The starting design was an antibody Fv, modelled against cellulose synthase operon protein D from Enterobacteriaceae with the third loop of its heavy chain at the centre of the interface.

Target sequence: MNDAQLLKYFQSQQTQPGWFSLLHIMIESMVANAGEEESRQFLVQMGDTLAGRFPLPVARTVGELETQINGRLAIFNWGYIDIEASETAMLIRHMALPVPGEEAQQASWNNAFSAVLEGVYARWIRDQGGKPHVSLWRESSPSTTVVHFRYQISR

Starting design: VH: QVQLVQSGAEVKKPGASVKVSCKASGYTFTDRNMHWVRQAPGQGLEWIGYIDRDDGKAYYNQKFKNRVTMTRDTSTSTAYMELSRLRSEDTAVYYCARQGSTLFPGGGDLDIWGQGTTLTVSS VL: DIQMTQSPSSLSASVGDRVTITCKASQSITSGSYKRLNWYQQKPGKAPKLLIYAASYLESGVPSRFSGSGSGTDFTLTISPVQAEDFATYYCQQEYSKPLTFGAGTKLELK

Backbone model:
């Protein structure tokens, strides 16, 4: 069993054909009807709402926060993260993102799903005591299955 | 095993100064803020200030500003609190206490305490 | 400064009783869902010991007979059932703003 076959197997477990396809069509229809920026704002709000329904326990350290987030992501089967923290920022690296099998759809999906995740992480961090006016944003997308988010820590 | 061990009891006259030490072990000293709290005989707890883990800057309760200096020596994992111009009302037990939370700036859950240092100020 | 008011100042209980101690802050000490209220136990001649952080989370090694609740300005510590080793003084403390402030304490005594 080679690594490529194993990776393909795990990717298929994340993207149930009926539900994932329907979700992707809903997102494409939203963008077609409302445009990209309005759709992004709505998807961020959906992420905020989702996080509110799945609150995290209080975390006292970055390691505890990382563990709590990974517990929720495992339930969703949305991959996993690590957090690199400094005095001024947290870098959240999200790995093993669910992606569509068709390569042509992967970029639009990644944009939409990253918007959902921005809302999720912004809400979870705010609920842990982060300041509500401090932004969280997508910093980079090193691959179709990896997205990096940045949260600026206010002093 | 996490432990904070403080220097021994002190007897001072009014107008003098005292410097109390607090040696940390069992954890990385610069990972946590260090606080100082005092308790006068038969009284409750009073927060004096803390040293920030990142830059070593001290932040004081305004009540003690200009009389208290907090420092640390990261090479010996030791925190210090110096209180000057002592008065009889400074008679108390002085505790160092470690902050448990590290996620965001601020916080004040004091999860590990030193054994206390008794200061008596009398003429 | 945030004033913390504990009540009662003392109470008597027997082993096996359920005891509730209250703590009121002069302003809200909750940031979003984060409740910035801690509880400590202190026995004579000893340093305080953290029991509960974030209003309701038990510190490691603290028995489950201790529980905390509340939000905003009003918080409670409950001990049920009281054991012989629980006769001590209990302090609430806010961490919402500096200076950190403590309640005046509640002494739990054997009836």
């Amino acid at each position: 069993m080679n690594d490529a076959q194993l990776l393909k197997y795990f990717q298929s477990q994340q993207t149930q054909p009926g539900w994932f396809s329907l979700l992707h069509i809903m997102i494409e229809s939203m963008v077609a009807n409302a445009g990209e920026e309005e759709s992004r704002q709505f998807l961020v709000q959906m992420g905020d709402t989702l996080a509110g329904r799945f609150p995290l326990p209080v975390a006292r350290t970055v390691g505890e926060l990382e563990t709590q987030i990974n517990g929720r992501l495992a339930i969703f089967n949305w991959g996993y993260i690590d957090i690199e923290a400094s005095e001024t920022a947290m870098l959240i690296r999200h790995m093993a993102l669910p992606v569509p099998g068709e390569e042509a759809q992967q970029a639009s999906w990644n944009n939409a799903f990253s918007a959902v995740l921005e809302g999720v992480y912004a809400r979870w961090i705010r609920d842990q005591g982060g300041k509500p006016h401090v932004s969280l944003w997508r910093e980079s997308s090193p691959s179709t299955t990896v997205v990096h988010f940045r949260y600026q820590i206010s002093r | 095993q996490v432990q904070l061990v403080q220097s021994g009891a002190e007897v001072k006259k009014p107008g003098a100064s005292v410097k109390v030490s607090c040696k940390a072990s069992g954890y990385t000293f610069t990972d946590r803020n260090m606080h100082w709290v005092r308790q006068a005989p038969g009284q409750g707890l009073e927060w004096i200030g803390y040293i920030d883990r990142d830059d070593g800057k001290a932040y004081y309760n305004q009540k003690f500003k200009n009389r208290v200096t907090m420092t640390r020596d990261t090479s010996t994992s030791t925190a210090y609190m110096e209180l000057s111009r002592l008065r009889s009302e400074d008679t108390a037990v002085y505790y160092c206490a470690r902050q448990g939370s590290t996620l965001f700036p601020g916080g004040g859950d004091l999860d590990i305490w030193g054994q206390g240092t008794t200061l008596t100020v009398s003429s | 400064d945030i004033q913390m008011t504990q009540s009662p100042s003392s109470l008597s209980a027997s082993v096996g009783d359920r005891v509730t101690i209250t703590c009121k802050a002069s302003q809200s000490i909750t940031s979003g869902s984060y409740k910035r209220l801690n509880w400590y136990q202190q026995k004579p001649g000893k340093a305080p010991k953290l029991l509960i952080y974030a209003a309701s989370y038990l510190e490691s090694g603290v028995p489950s007979r201790f529980s905390g609740s509340g939000s905003g300005t009003d918080f409670t510590l409950t001990i049920s059932p009281v054991q012989a080793e629980d006769f001590a003084t209990y302090y609430c403390q806010q961490e919402y703003s500096k200076p950190l402030t403590f309640g005046a304490g509640t002494k739990l005594e054997l009836k």

Binder residues are marked HC (heavy chain) or LC (light chain) and numbered sequentially along each chain; unmarked residues belong to the target. In CDR-H3, HC L103 and HC F104 lay on a largely hydrophobic patch around V62, L65, M90 and I125. Nearby, R60 formed salt bridges with HC D109 and LC E59, and its backbone hydrogen-bonded to CDR-H3. LC Y34, LC A54 and LC Y57 surrounded V58, while HC D52 and HC D54 paired with R155. All structures and binding outcomes here are computational estimates, and none was measured.

## Round 1: HC S101P/T102F

HC S101 rested against R60, and HC T102 hydrogen-bonded to that arginine's backbone. With proline and phenylalanine in their places, the variant scored below the parent. It could not be placed reliably on the target. Proline may have constrained the loop, but the two effects were not separated here.

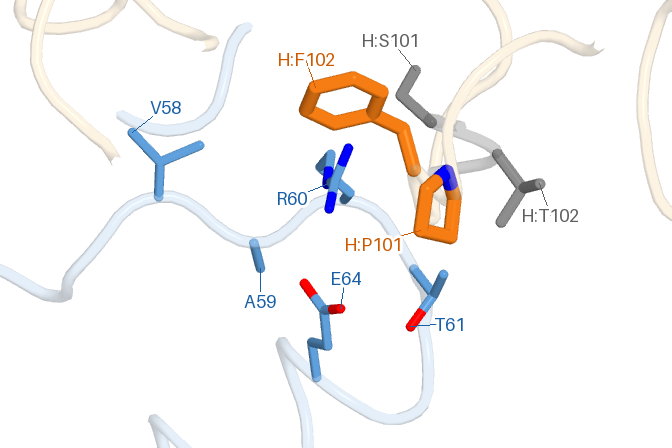
HC S101P/T102F laid onto the parent's pose near V58, A59, R60, T61 and E64, with old side chains gray, new ones orange and target residues blue. Throughout, dashed lines are the polar contacts of just the one model drawn; the text counts only contacts that most of the models share.

## Round 2: LC Y53W/E59Q

These substitutions enlarged the framework residue LC Y53, which leaned on R60, and neutralized LC E59, which paired with its charge. The variant was predicted to bind more weakly. Its binding geometry was uncertain, so a lost salt bridge and crowding by the larger ring both remained plausible causes.

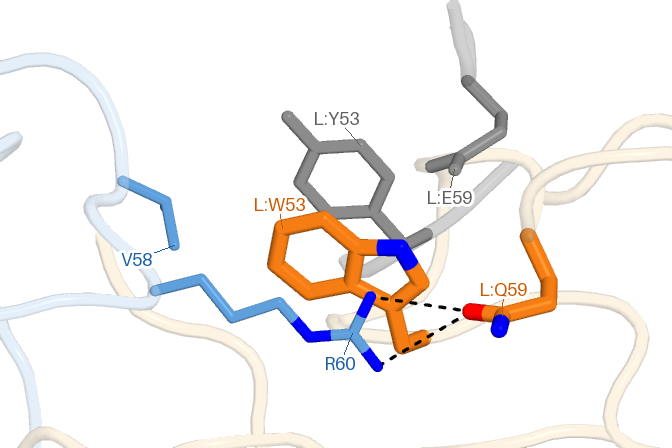
LC Y53W/E59Q beside target residues V58 and R60.

## Round 3: HC G100S/F104T

HC G100, which only grazed R60, became serine. HC F104, whose ring covered M90, I125 and Q128 through G130, became threonine. The pair scored far below the parent and gave no dependable model of the complex. Threonine was probably too small to fill the ring's space, although losing glycine could also have altered the loop.

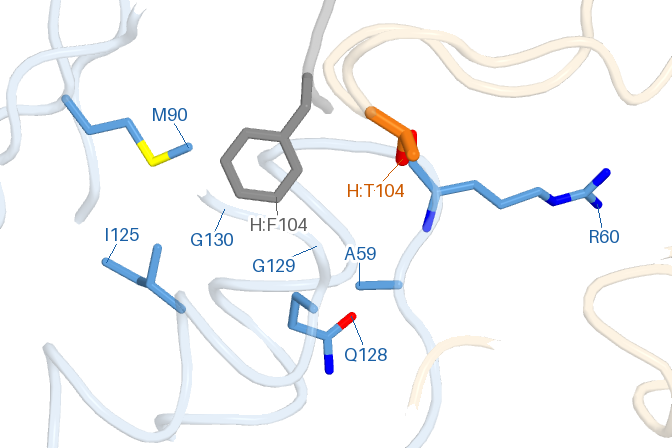
HC F104T laid onto the parent's pose near M90, I125 and Q128 through G130.

## Round 4: HC T102F

HC T102, hydrogen-bonded to the R60 backbone, was now changed to phenylalanine alone. Predicted binding was far weaker, and the new contacts could not be established. A small polar side chain likely suited this close approach of two backbones better than a bulky ring. Why the drop was larger than in round 1 remained unexplained.

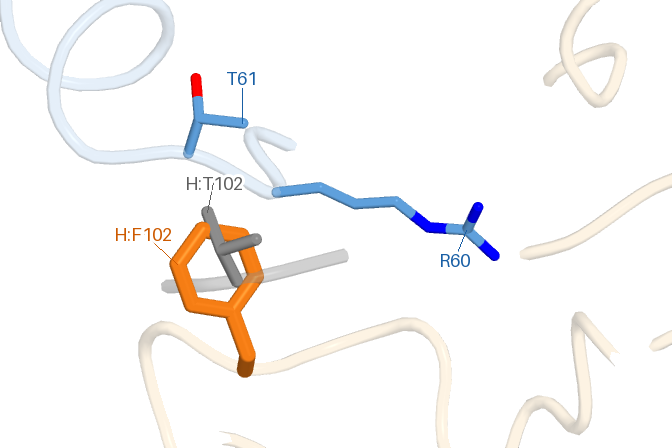
HC T102F next to target residues R60 and T61.

## Round 5: HC L103N

Asparagine replaced HC L103, which nestled among A59, T61, V62, L65 and M90 and made a backbone hydrogen bond with R60. The result scored far below the parent, with no trustworthy placement. Asparagine is similar in size to leucine, so its polar amide was probably a poor match for this greasy patch.

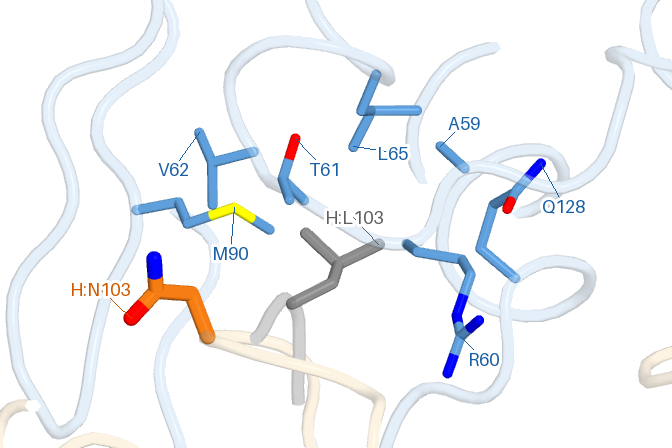
HC L103N among target residues A59, T61, V62, L65 and M90.

## Round 6: HC S101W

The small HC S101, lying against R60, became tryptophan. This design was predicted to bind far more weakly. Its pose was unresolved, but there may have been too little room for an indole so near the backbone hydrogen bonds.

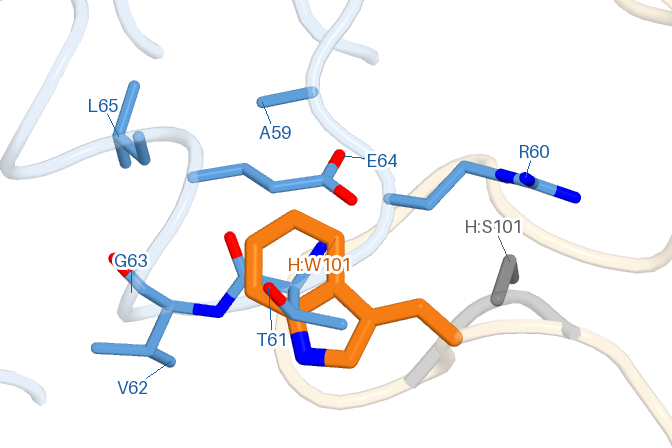
HC S101W laid onto the parent's pose beside A59 through L65.

## Round 7: HC S101I and LC Y53F

Both original residues touched R60. HC S101 became a branched isoleucine, and LC Y53 lost its hydroxyl. Together they scored far below the parent, and no reliable contacts emerged. Crowding at HC position 101 would be consistent with round 6, though the missing hydroxyl could have contributed.

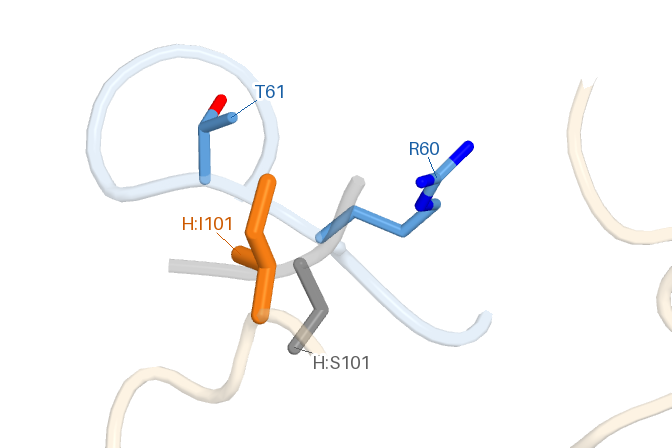
HC S101I near target residues R60 and T61.

## Round 8: HC F104W

Tryptophan replaced HC F104 over M90, I125, Q128, G129 and G130. The variant was predicted to bind more tightly and became the parent. The indole kept those contacts, reached Y151 and hydrogen-bonded to the Q128 backbone; elsewhere, LC Y57 gained contact with P57. Tryptophan likely suited this site because it offers both a broad face for hydrophobic side chains and an NH donor for a backbone carbonyl.

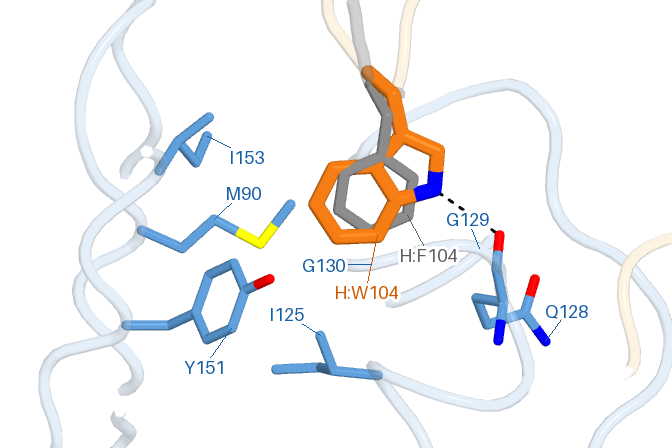
HC F104W with target residues M90, I125, Q128, Y151 and I153.

## Round 9: HC L103Y

In the new parent, tyrosine replaced HC L103, which still sat against A59, T61, V62, L65 and M90. The substitution scored far below that parent and left the binding mode uncertain. Taken with round 5, this suggested a site that needs both nonpolar character and a compact shape.

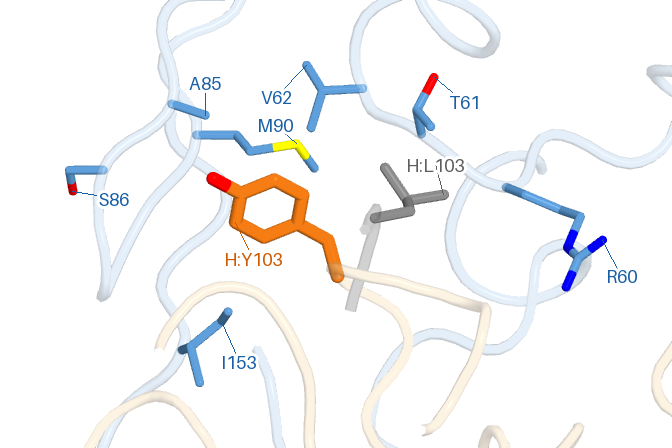
HC L103Y near target residues T61, V62, A85, S86 and M90.

## Round 10: HC S101E/T102Q

Longer polar side chains replaced HC S101, which touched R60, and HC T102, which paired with its backbone. The prediction was for far weaker binding, without a credible pose. Although glutamate could in principle attract R60, every variant at these positions had added bulk and scored lower, pointing to limited space or a sensitive loop shape.

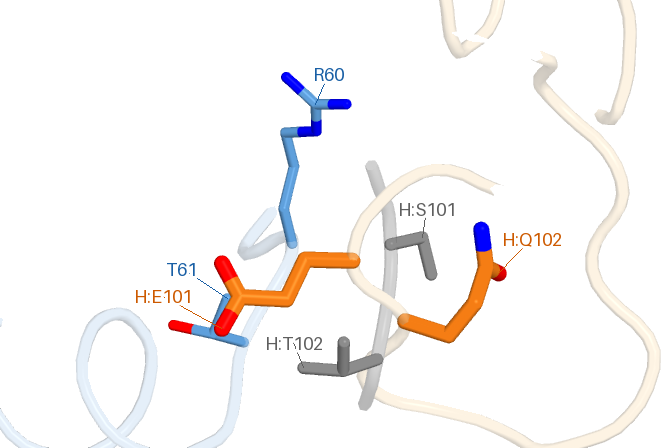
HC S101E/T102Q beside target residues R60 and T61.

## Round 11: LC Y34H

LC Y34, in CDR-L1, spanned V58, Q128 and G129 before it was changed to histidine. The variant scored below the parent. Histidine retained only V58, and HC L103 lost its contact with M90. The shorter side chain apparently could not bridge the two target segments.

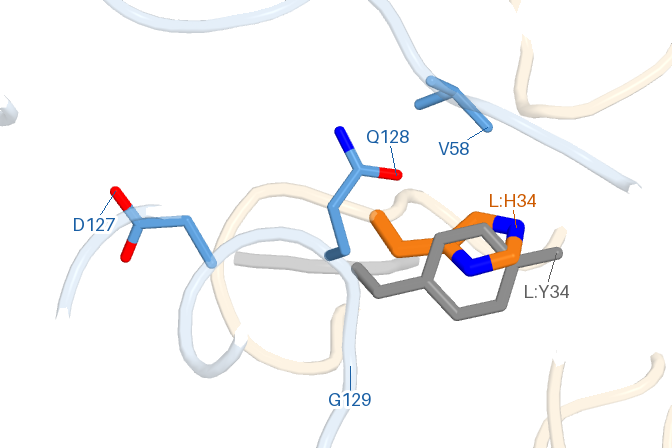
LC Y34H with target residues V58, D127, Q128 and G129.

## Round 12: HC G106D

Aspartate replaced HC G106, a CDR-H3 residue with no consistent target contact. Predicted to bind more tightly, this variant became the parent. The new carboxylate formed a salt bridge with K131, probably adding an attraction at the edge of the site while leaving the core intact.

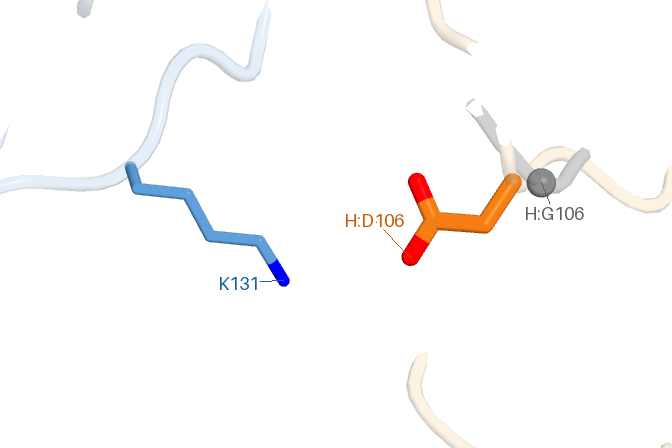
HC G106D and target residue K131.

## Round 13: HC D54H and LC R36F

HC D54, in CDR-H2, lay against the similarly charged E87 and became histidine. LC R36, hydrogen-bonded to the G129 backbone, became phenylalanine. The combination scored above the parent, and both substitutions were carried forward.

HC H54 still touched E87, which gained a salt bridge with HC R53. LC F36 rested on G129, and LC S33 made further contact with D127, while HC L103 lost A59. Relief of charge repulsion was a plausible reason, as was a better fit of CDR-L1, but neither substitution was tested alone.

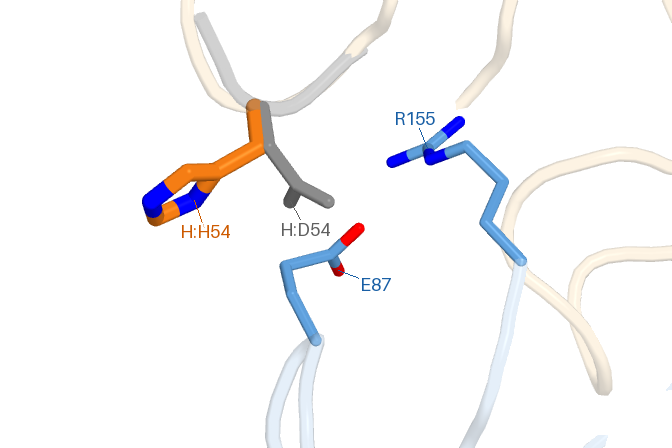
HC D54H near target residues E87 and R155.

## Round 14: HC P105R

HC P105, which lay against I153, became arginine. This variant was predicted to bind more weakly. The arginine paired with E87, but its position no longer touched I153 and HC R53 lost its own bridge to E87. HC L103 gained Q128, and HC D52 no longer sat close to E87. One salt bridge had seemingly been traded for another, at the cost of proline's packing and rigidity.

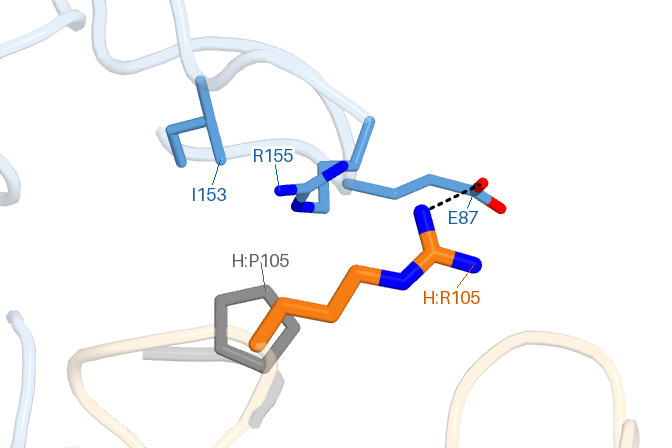
HC P105R with target residues E87, I153 and R155.

## Round 15: LC Y34K

Lysine replaced LC Y34 across V58, Q128 and G129. The variant scored about level with the parent, which was retained. Lysine kept all three contacts. Around it, LC S33 rearranged its hydrogen bonding to D127, LC Y57 picked up P57 and LC F36 lost G129. Given the histidine result, reach probably mattered more here than aromaticity.

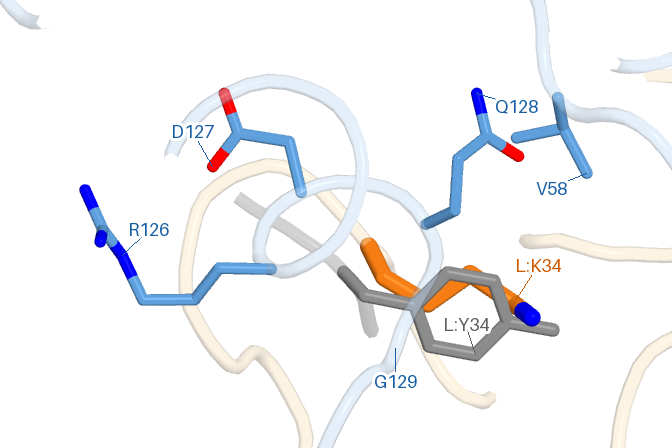
LC Y34K beside target residues V58 and R126 through G129.

## The resulting design

The best design came from round 13 and carried HC D54H/F104W/G106D and LC R36F. It scored far above the start, with a confidently predicted interface. In that model, HC W104 also reached I153, and HC D106 lay against R155 rather than pairing with K131, leaving its exact role uncertain.

Final design: VH: QVQLVQSGAEVKKPGASVKVSCKASGYTFTDRNMHWVRQAPGQGLEWIGYIDRHDGKAYYNQKFKNRVTMTRDTSTSTAYMELSRLRSEDTAVYYCARQGSTLWPDGGDLDIWGQGTTLTVSS VL: DIQMTQSPSSLSASVGDRVTITCKASQSITSGSYKFLNWYQQKPGKAPKLLIYAASYLESGVPSRFSGSGSGTDFTLTISPVQAEDFATYYCQQEYSKPLTFGAGTKLELK

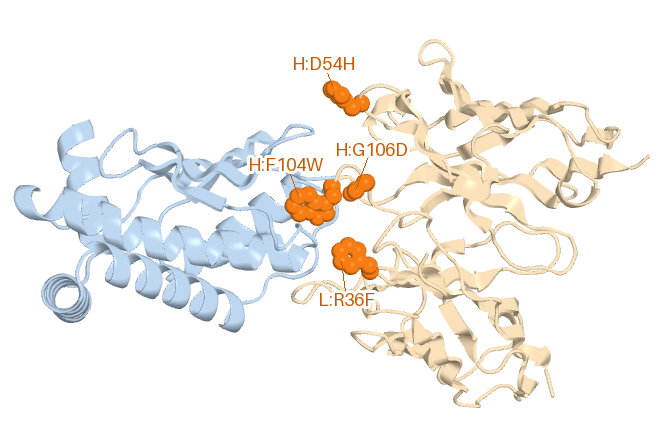
The whole final complex, with the target pale blue, the binder pale orange and the side chains that differ from the start as orange spheres.

## What the predictions favor

The predictions favor a CDR-H3 core with leucine at HC 103 against V62, L65 and M90, tryptophan at HC 104 reaching Y151 and the Q128 backbone, and proline at HC 105 on I153. Around R60, they favor small serine and threonine at HC 101 and 102, with the arginine held by HC D109, LC E59 and LC Y53. At the edges, they favor aspartate at HC 106, HC H54 together with LC F36, and a side chain at LC 34 long enough to span V58 and G129, such as tyrosine or lysine.

They argue against added bulk at HC 101 and 102, a polar or oversized residue at HC 103, and a new charge that merely displaces an existing salt bridge. Shrinking HC 104 and altering the light-chain partners of R60 also look unfavorable, although that evidence comes only from paired substitutions.